The target is a Fido domain-containing protein.

Target sequence: MPEGLTLAEVLELHDRQIARYGGSSGLREPGLLESALAQPTQELFGQARYPSVPAQAAAYLYFISRAHAFVDANKRTALNCALVWLALHGLRLTLTPDEVFDLTLQVAQGHFSLGEVIERFEGAT

Starting binder sequence: EEEEPLSKEEEWYDLLLILIEVAEKIVKRREKENGGSPSELVESFKKFKEEAKELLEEMKKSQ

Backbone model:
């Protein structure tokens, strides 16, 4: 049974971003983070809402960055969660680093729908 | 959302290192929770780790 990323796993990724790049380590909205983490592996009527691993990774990026639950490092944490999820399943994005960082910024700014992020991930794995 | 990134190359290198370390911890924890039996994640992550280490070596050569 596929288990999604746990709160503890996501908090470790966040701690590593703060340790490496600085910023404040606070989690302002733990409920919003928990809601975001529930989405990528959600099932509706017995079926996966996001049926592919790349779609689930896209959902991690989208929901975590949009929830903005941390004081700092929301974008970096969201990206790292998405990439860890791909890595656990043996996948990686074929995008260049510039493209990945630009996509991450655009998602955080609200410039892409979830569907558009999913298309980008599915087309690049 | 003001973060001071290093160069994109340095940030990408660091990201890959963090991904390998954290993903490995996750795989080991889930294997332990499964009674020490290998999970499907062991083989899929092994594929990722091999590819990522090759990329890390290439990035070191260009520096």
């Amino acid at each position: 049974m596929p288990e999604g990323l746990t709160l503890a796993e996501v908090l470790e990724l966040h701690d590593r971003q703060i340790a490496r790049y600085g910023g404040s380590s606070g989690l302002r909205e733990p409920g919003l983070l928990e809601s975001a983490l529930a989405q990528p592996t959600q099932e509706l009527f017995g079926q996966a809402r996001y049926p592919s691993v790349p779609a689930q990774a896209a959902a991690y990026l989208y929901f975590i960055s949009r929830a903005h639950a941390f004081v700092d490092a929301n974008k970096r944490t969201a990206l790292n969660c998405a990439l860890v999820w791909l890595a656990l399943h043996g996948l990686r994005l074929t995008l260049t680093p510039d493209e990945v960082f630009d996509l991450t910024l655009q998602v955080a700014q609200g410039h892409f729908s979830l569907g558009e992020v999913i298309e980008r991930f599915e087309g690049a794995t | 959302e003001e973060e001071e990134p290093l160069s994109k190359e340095e940030e990408w290198y660091d990201l890959l290192l963090i991904l390998i370390e954290v993903a490995e911890k996750i795989v080991k924890r889930r294997e332990k929770e499964n009674g020490g039996s290998p999970s499907e994640l062991v083989e899929s992550f092994k594929k990722f780790k091999e590819e990522a280490k090759e990329l890390l070596e290439e990035m070191k050569k260009s520096q």

Nothing was measured in the lab: every structure was predicted, and every effect was judged by computation.

## L6V and L15K

Relative to the starting design, the first reference, L6V and L15K weakened the predicted association. The binder's Leu15 had rested against the target's Leu79 and Leu83, whereas Lys15 only grazed target Tyr21. Val6 lost the hold Leu6 had on that tyrosine. A charge probably suited the leucine patch poorly, though either swap could have contributed.

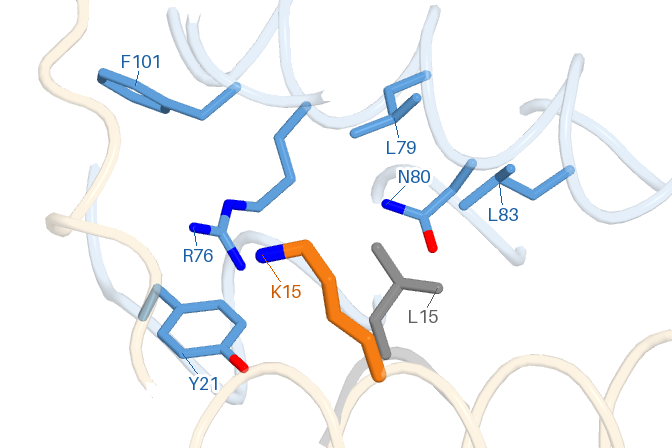
L15K near target Tyr21, Leu79 and Leu83, with the old side chain gray, the new one orange and target residues blue. Throughout, dashed lines are the polar contacts of just the one model drawn; the text counts only contacts that most of the models share.

## R29T and E33R

The binder bearing R29T and E33R was predicted to engage the target far less tightly than the reference. Thr29 gave up a salt bridge to target Glu9, while Arg33 replaced a like-charge encounter with target Glu3 with a salt bridge. That trade hardly explained so large a drop, although binder Leu15 and Ser44 also lost contacts.

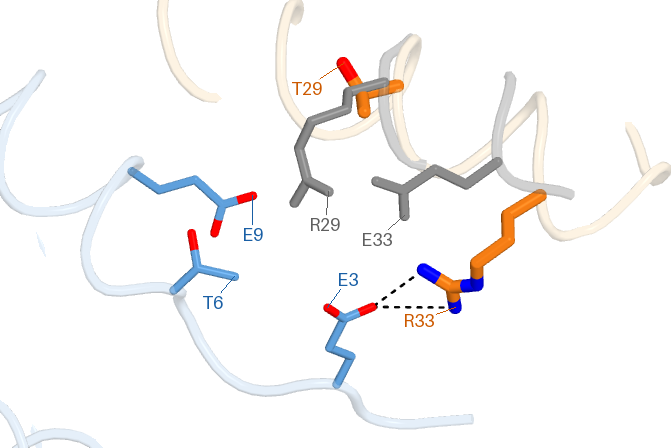
R29T and E33R with target Glu3, Thr6 and Glu9.

## E3K and L15A

With E3K and L15A, the binder ended up binding worse in the model. Its Glu3 had formed a salt bridge with target Arg76 and a hydrogen bond to the backbone of target Ala73. Neither Lys3 nor Ala15 kept a steady contact. Lysine presumably had the wrong charge for that arginine, and alanine too little reach for the target's leucines.

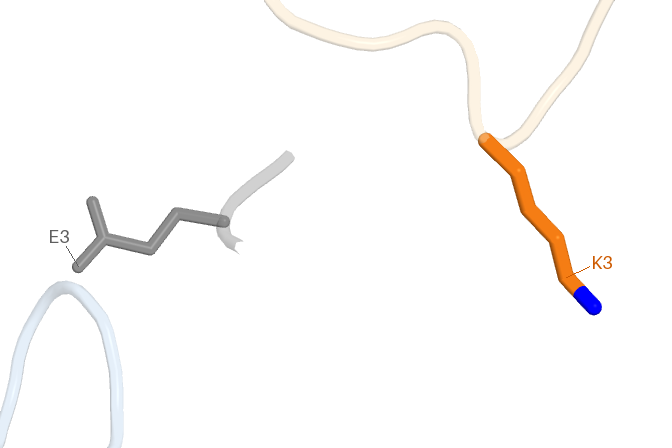
E3K, with the old binder laid onto the new pose and no target residue close enough to draw.

## L15I and L41N

Where L15I and L41N were made, predicted affinity was preserved. Binder Ile15 leaned on target Phe101 instead of Leu79 and Leu83, so it still had a nonpolar partner. Binder Leu41 had touched target Leu88 and His89; Asn41 instead hydrogen-bonded to the Leu88 backbone, a bond that binder Ser44 lost. These exchanges may have balanced out, and the reference stayed unchanged.

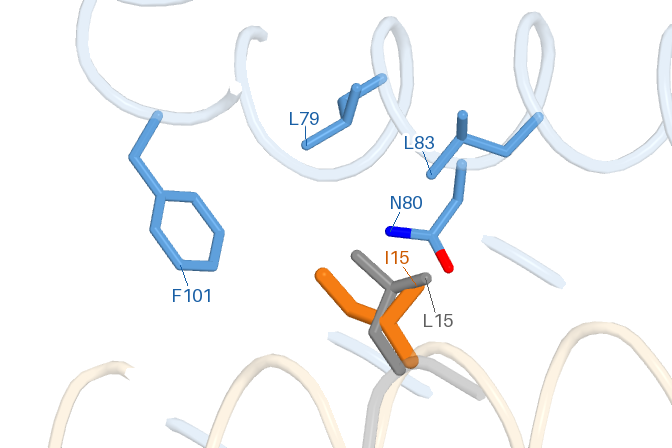
L15I among target Leu79, Asn80, Leu83 and Phe101.

## E3Y and W12L

In the E3Y and W12L variant, predicted recognition of the target was poorer. The binder's Trp12 had spanned target Leu83, Pro97, Val100 and Phe101, but Leu12 reached only Pro97, suggesting that this broad surface needed a larger side chain. Tyr3 also lost the acidic residue's links to target Arg76 and Ala73, so the cost could not be assigned to one swap.

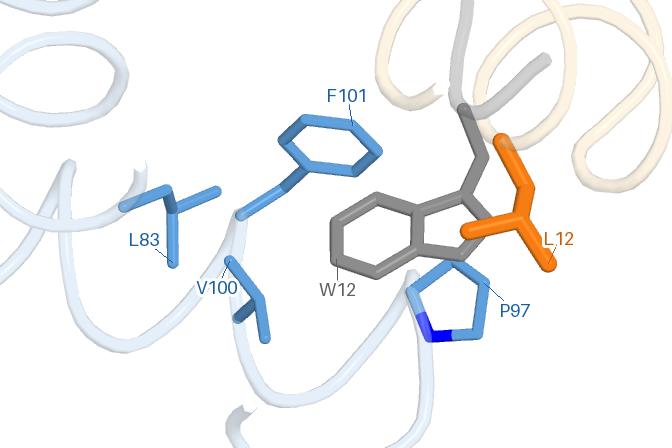
W12L with target Leu83, Pro97, Val100 and Phe101.

## L6M and K8L

L6M and K8L together were predicted to do essentially nothing to binding. Binder Met6 only brushed target Arg20 and Tyr21. Leu8 lay against target Asp98 and Phe101, as Lys8 had, but could not form the salt bridge to Asp98. That bridge seemed dispensable, perhaps because binder Glu11 and Leu15 picked up other contacts. Neither swap was kept.

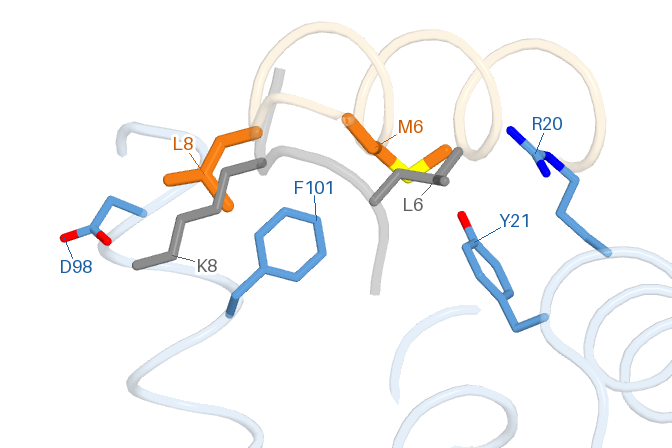
K8L and L6M with target Arg20, Tyr21, Asp98 and Phe101.

## K8N and L41F

Relative to the reference, K8N and L41F strengthened the predicted association. Binder Phe41 kept leucine's contacts with target Leu88 and His89 and added Pro2 and Trp85, ring-bearing neighbours well suited to an aromatic side chain. Asn8 replaced the salt bridge to target Asp98 with a hydrogen bond and nestled against Pro97 and Phe101. Their separate contributions were unknown, and both were carried into the new reference.

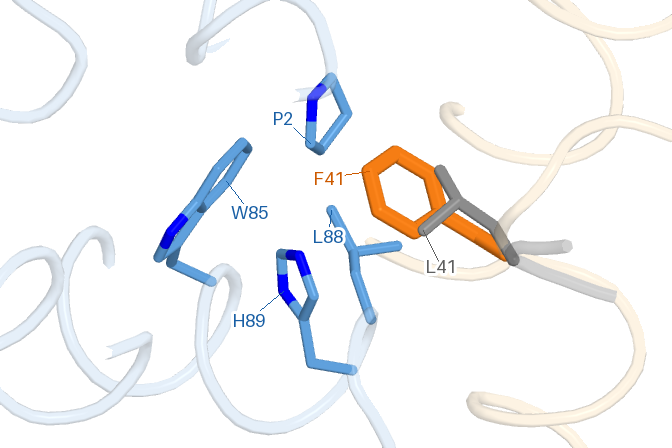
L41F with target Pro2, Trp85, Leu88 and His89.

## F41I and F45Y

The binder bearing F41I and F45Y was expected to engage the target less tightly than the reference. Ile41 retained only target Leu88, letting go of Pro2, Trp85 and His89. Binder Phe45 had sat against target Ala87, which Tyr45 scarcely met. The shorter, branched isoleucine probably could not cover what the ring had, though the tyrosine may also have cost something.

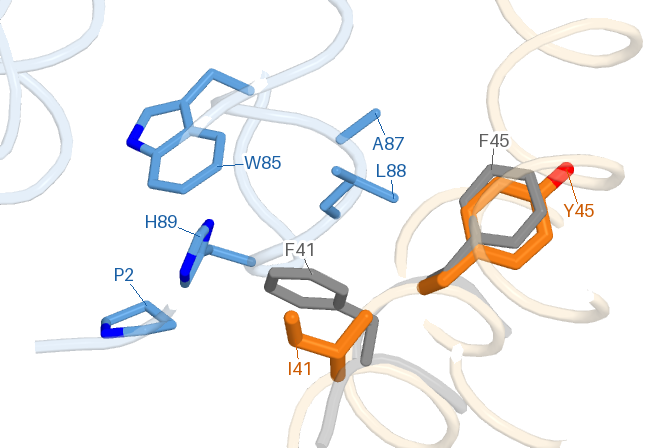
F41I and F45Y with target Pro2, Trp85, Ala87, Leu88 and His89.

## N8F and S44Y

As for N8F and S44Y, the modelled binder ended up binding far worse. Phe8 still touched target Asp98 and Phe101 but offered no hydrogen bond. Tyr44 stayed against target His89 while losing the bond Ser44 had made to the Leu88 backbone. Two small polar residues had become large rings, and crowding was a plausible cause.

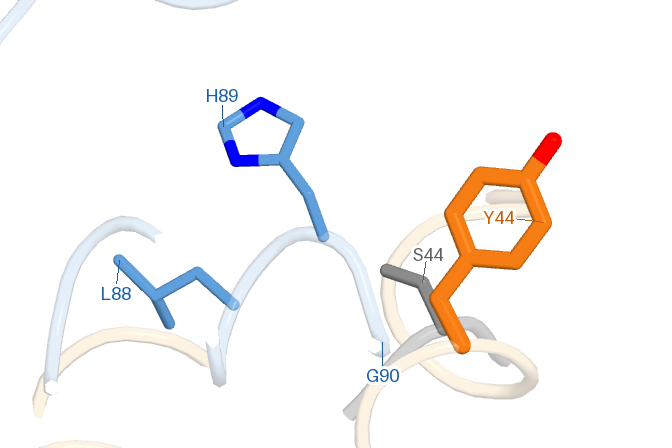
S44Y beside target Leu88, His89 and Gly90.

## K25A and R29T

Where K25A and R29T were made, computed affinity held steady. The binder lost the salt bridges from Lys25 to target Glu12 and from Arg29 to target Glu9, but also shed the unfavorable closeness of Lys25 to target Arg16. Neither swap was adopted. Tolerance of R29T here cast suspicion on E33R in the earlier pairing, although the reference had since changed.

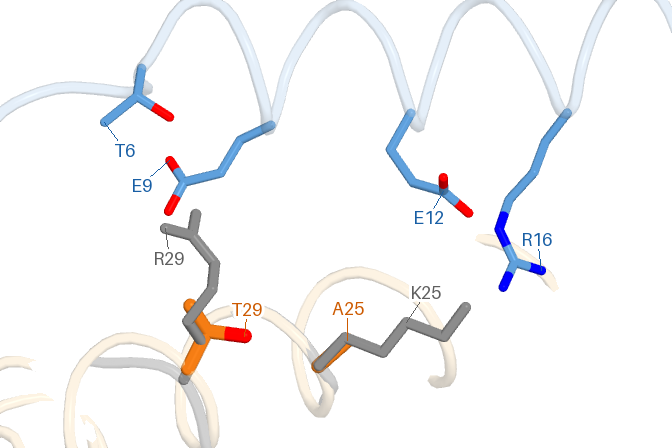
K25A and R29T with target Thr6, Glu9, Glu12 and Arg16.

## E21Q and I26H

In the E21Q and I26H variant, modelled recognition was far poorer. Binder Gln21 reduced a salt bridge with target Arg16 to a neutral hydrogen bond. His26 kept isoleucine's contacts with target Glu9 and Leu88 and added a hydrogen bond to Glu9. These modest local changes did not clearly explain the fall, but farther along the helix, binder Asn8 lost its hold on the target.

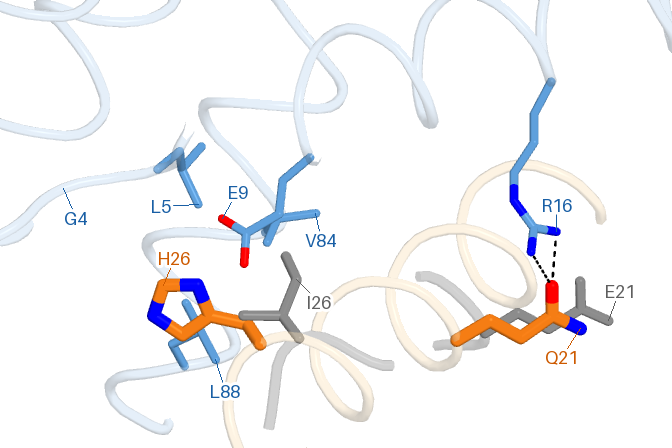
I26H and E21Q with target Leu5, Glu9, Arg16, Val84 and Leu88.

## L15R and F41I

The predicted call for L15R and F41I was a large reduction in binding. Binder Leu15 had been surrounded by target Leu79, Asn80, Leu83 and Phe101; Arg15 left them for Tyr21. Ile41 again reached only target Leu88, and binder Asn8 came away too. The result echoed the lysine variant, suggesting that this mostly nonpolar patch disfavored a positive charge, although F41I probably shared the blame.

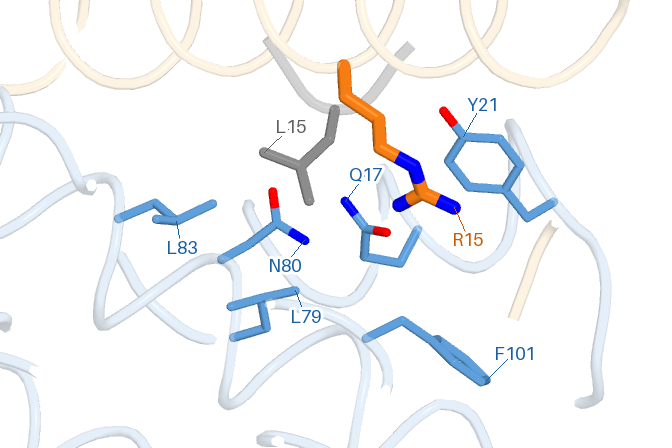
L15R with target Tyr21, Leu79, Asn80, Leu83 and Phe101.

## N8H and A23Q

Relative to the reference, N8H and A23Q greatly weakened the predicted association. Binder His8 preserved asparagine's contacts, including the hydrogen bond to target Asp98. Gln23 pressed on target Ala87 and Leu88, where Ala23 had hardly reached the surface. These contacts offered no clear explanation. Added bulk may have shifted the fit, since binder Glu40 and Phe41 both lost target Pro2.

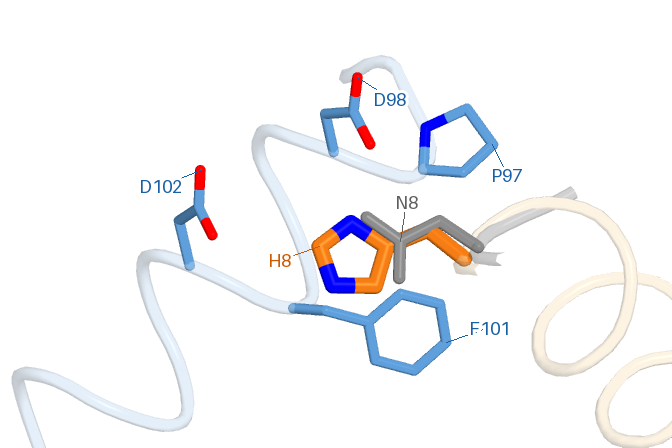
N8H with target Pro97, Asp98, Phe101 and Asp102.

## I18L and R29L

The binder bearing I18L and R29L was predicted to engage the target about as tightly as the reference. Leu18 remained against target Arg16 but no longer touched Arg20. Leu29 made no lasting contact, a second sign that the salt bridge to target Glu9 was expendable in this background. The reference was retained.

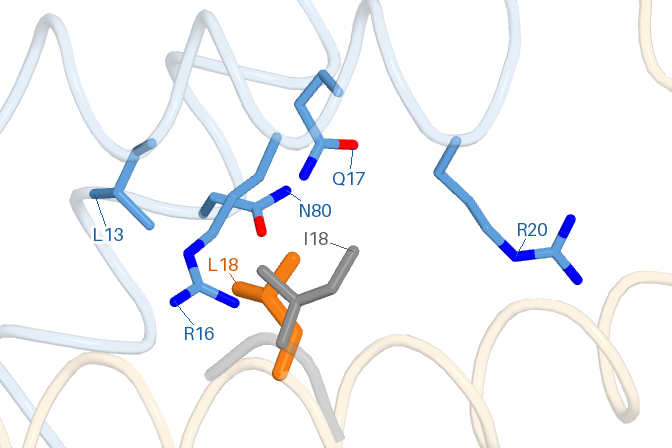
I18L with target Leu13, Arg16, Gln17 and Arg20.

## W12Y and S44G

With W12Y and S44G, the binder ended up binding better in the prediction. Tyr12 still covered target Pro97, Val100 and Phe101, giving up only Leu83. Gly44 lost serine's contacts with target Leu88 and His89 but made a backbone-to-backbone hydrogen bond with Gly90. An aromatic ring apparently sufficed at position 12, and glycine may have eased a close approach. Neither swap was tested alone, and both entered the new reference.

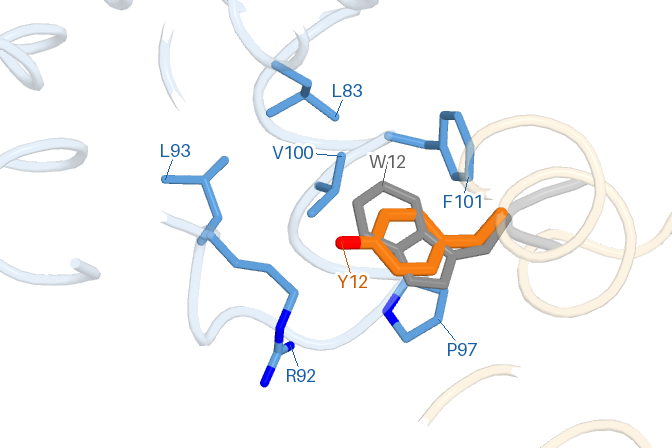
W12Y with target Leu83, Pro97, Val100 and Phe101.

## P5T and E11D

Where P5T and E11D were made, predicted affinity slipped. Binder Thr5 gained a backbone hydrogen bond to target Arg76, where proline had made no steady contact. Asp11 kept glutamate's salt bridge to Arg76 and its contact with target Phe101, but lost Tyr21. The binder's N-terminal end seemed to have rearranged, forming new salt bridges while Asn8 lost its hydrogen bond to target Asp98.

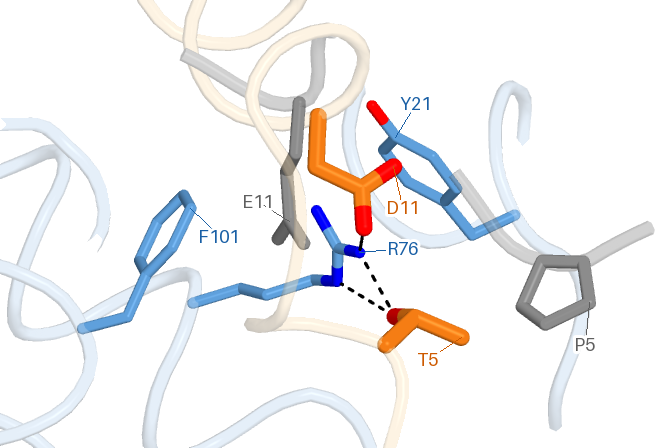
E11D and P5T with target Tyr21, Arg76 and Phe101.

## L55Y and K60R

In the L55Y and K60R variant, computed recognition was poorer. Binder Leu55 had lain against target Arg92, whereas Tyr55 only skimmed Arg92 and Pro97. Binder position 60 made no steady contact as either lysine or arginine. A poorer fit at position 55 was therefore the likelier cause, though the evidence was thin. Both swaps were dropped.

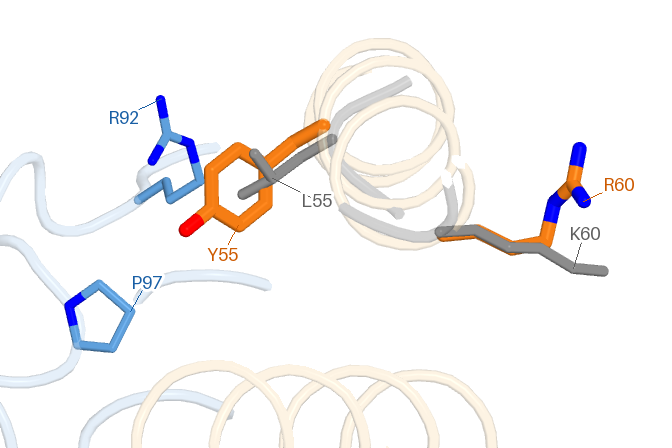
L55Y and K60R with target Arg92 and Pro97.

## The final design and the target's preferences

The best design carried K8N, W12Y, L41F and S44G. It was predicted to bind far better than the start, with a confidently modelled interface.

Final binder sequence: EEEEPLSNEEEYYDLLLILIEVAEKIVKRREKENGGSPSEFVEGFKKFKEEAKELLEEMKKSQ

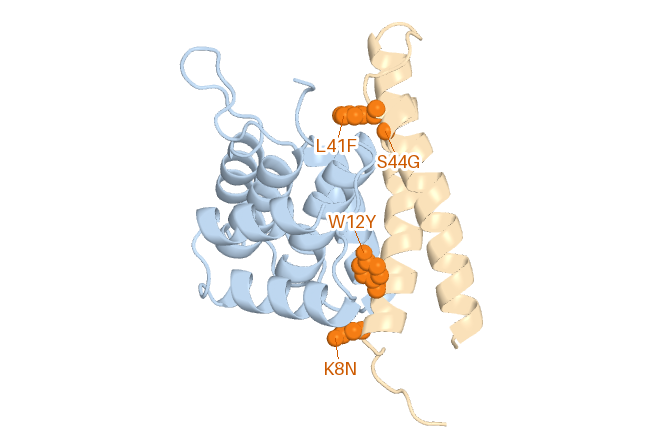
The final complex, with the target pale blue, the binder pale orange and side chains that differ from the start as orange spheres.

Because swaps came in pairs, each preference remained an inference. On the binder's first helix, the predictions favored tyrosine or tryptophan at position 12 over target Pro97, Val100 and Phe101, and leucine or isoleucine at 15, by the target's Leu79, Leu83 and Phe101 patch. Asparagine suited position 8 beside target Asp98. Binder Leu19, Val22 and Ile26 continued the nonpolar face, though the first two were never varied.

Among the charged residues, the predictions favored keeping binder Glu11 against target Arg76, Glu21 against target Arg16, and Glu3 in the N-terminal loop. The salt bridges from binder positions 8, 25 and 29 appeared less important.

On the second helix, they favored phenylalanine at 41 among target Pro2, Trp85, Leu88 and His89, a tiny residue at 44 beside target Gly90, and leucine at 55 against target Arg92. They argued against a positive charge or alanine at 15, leucine at 12, isoleucine at 41, rings at 8 or 44, and polar replacements at 23 or 26.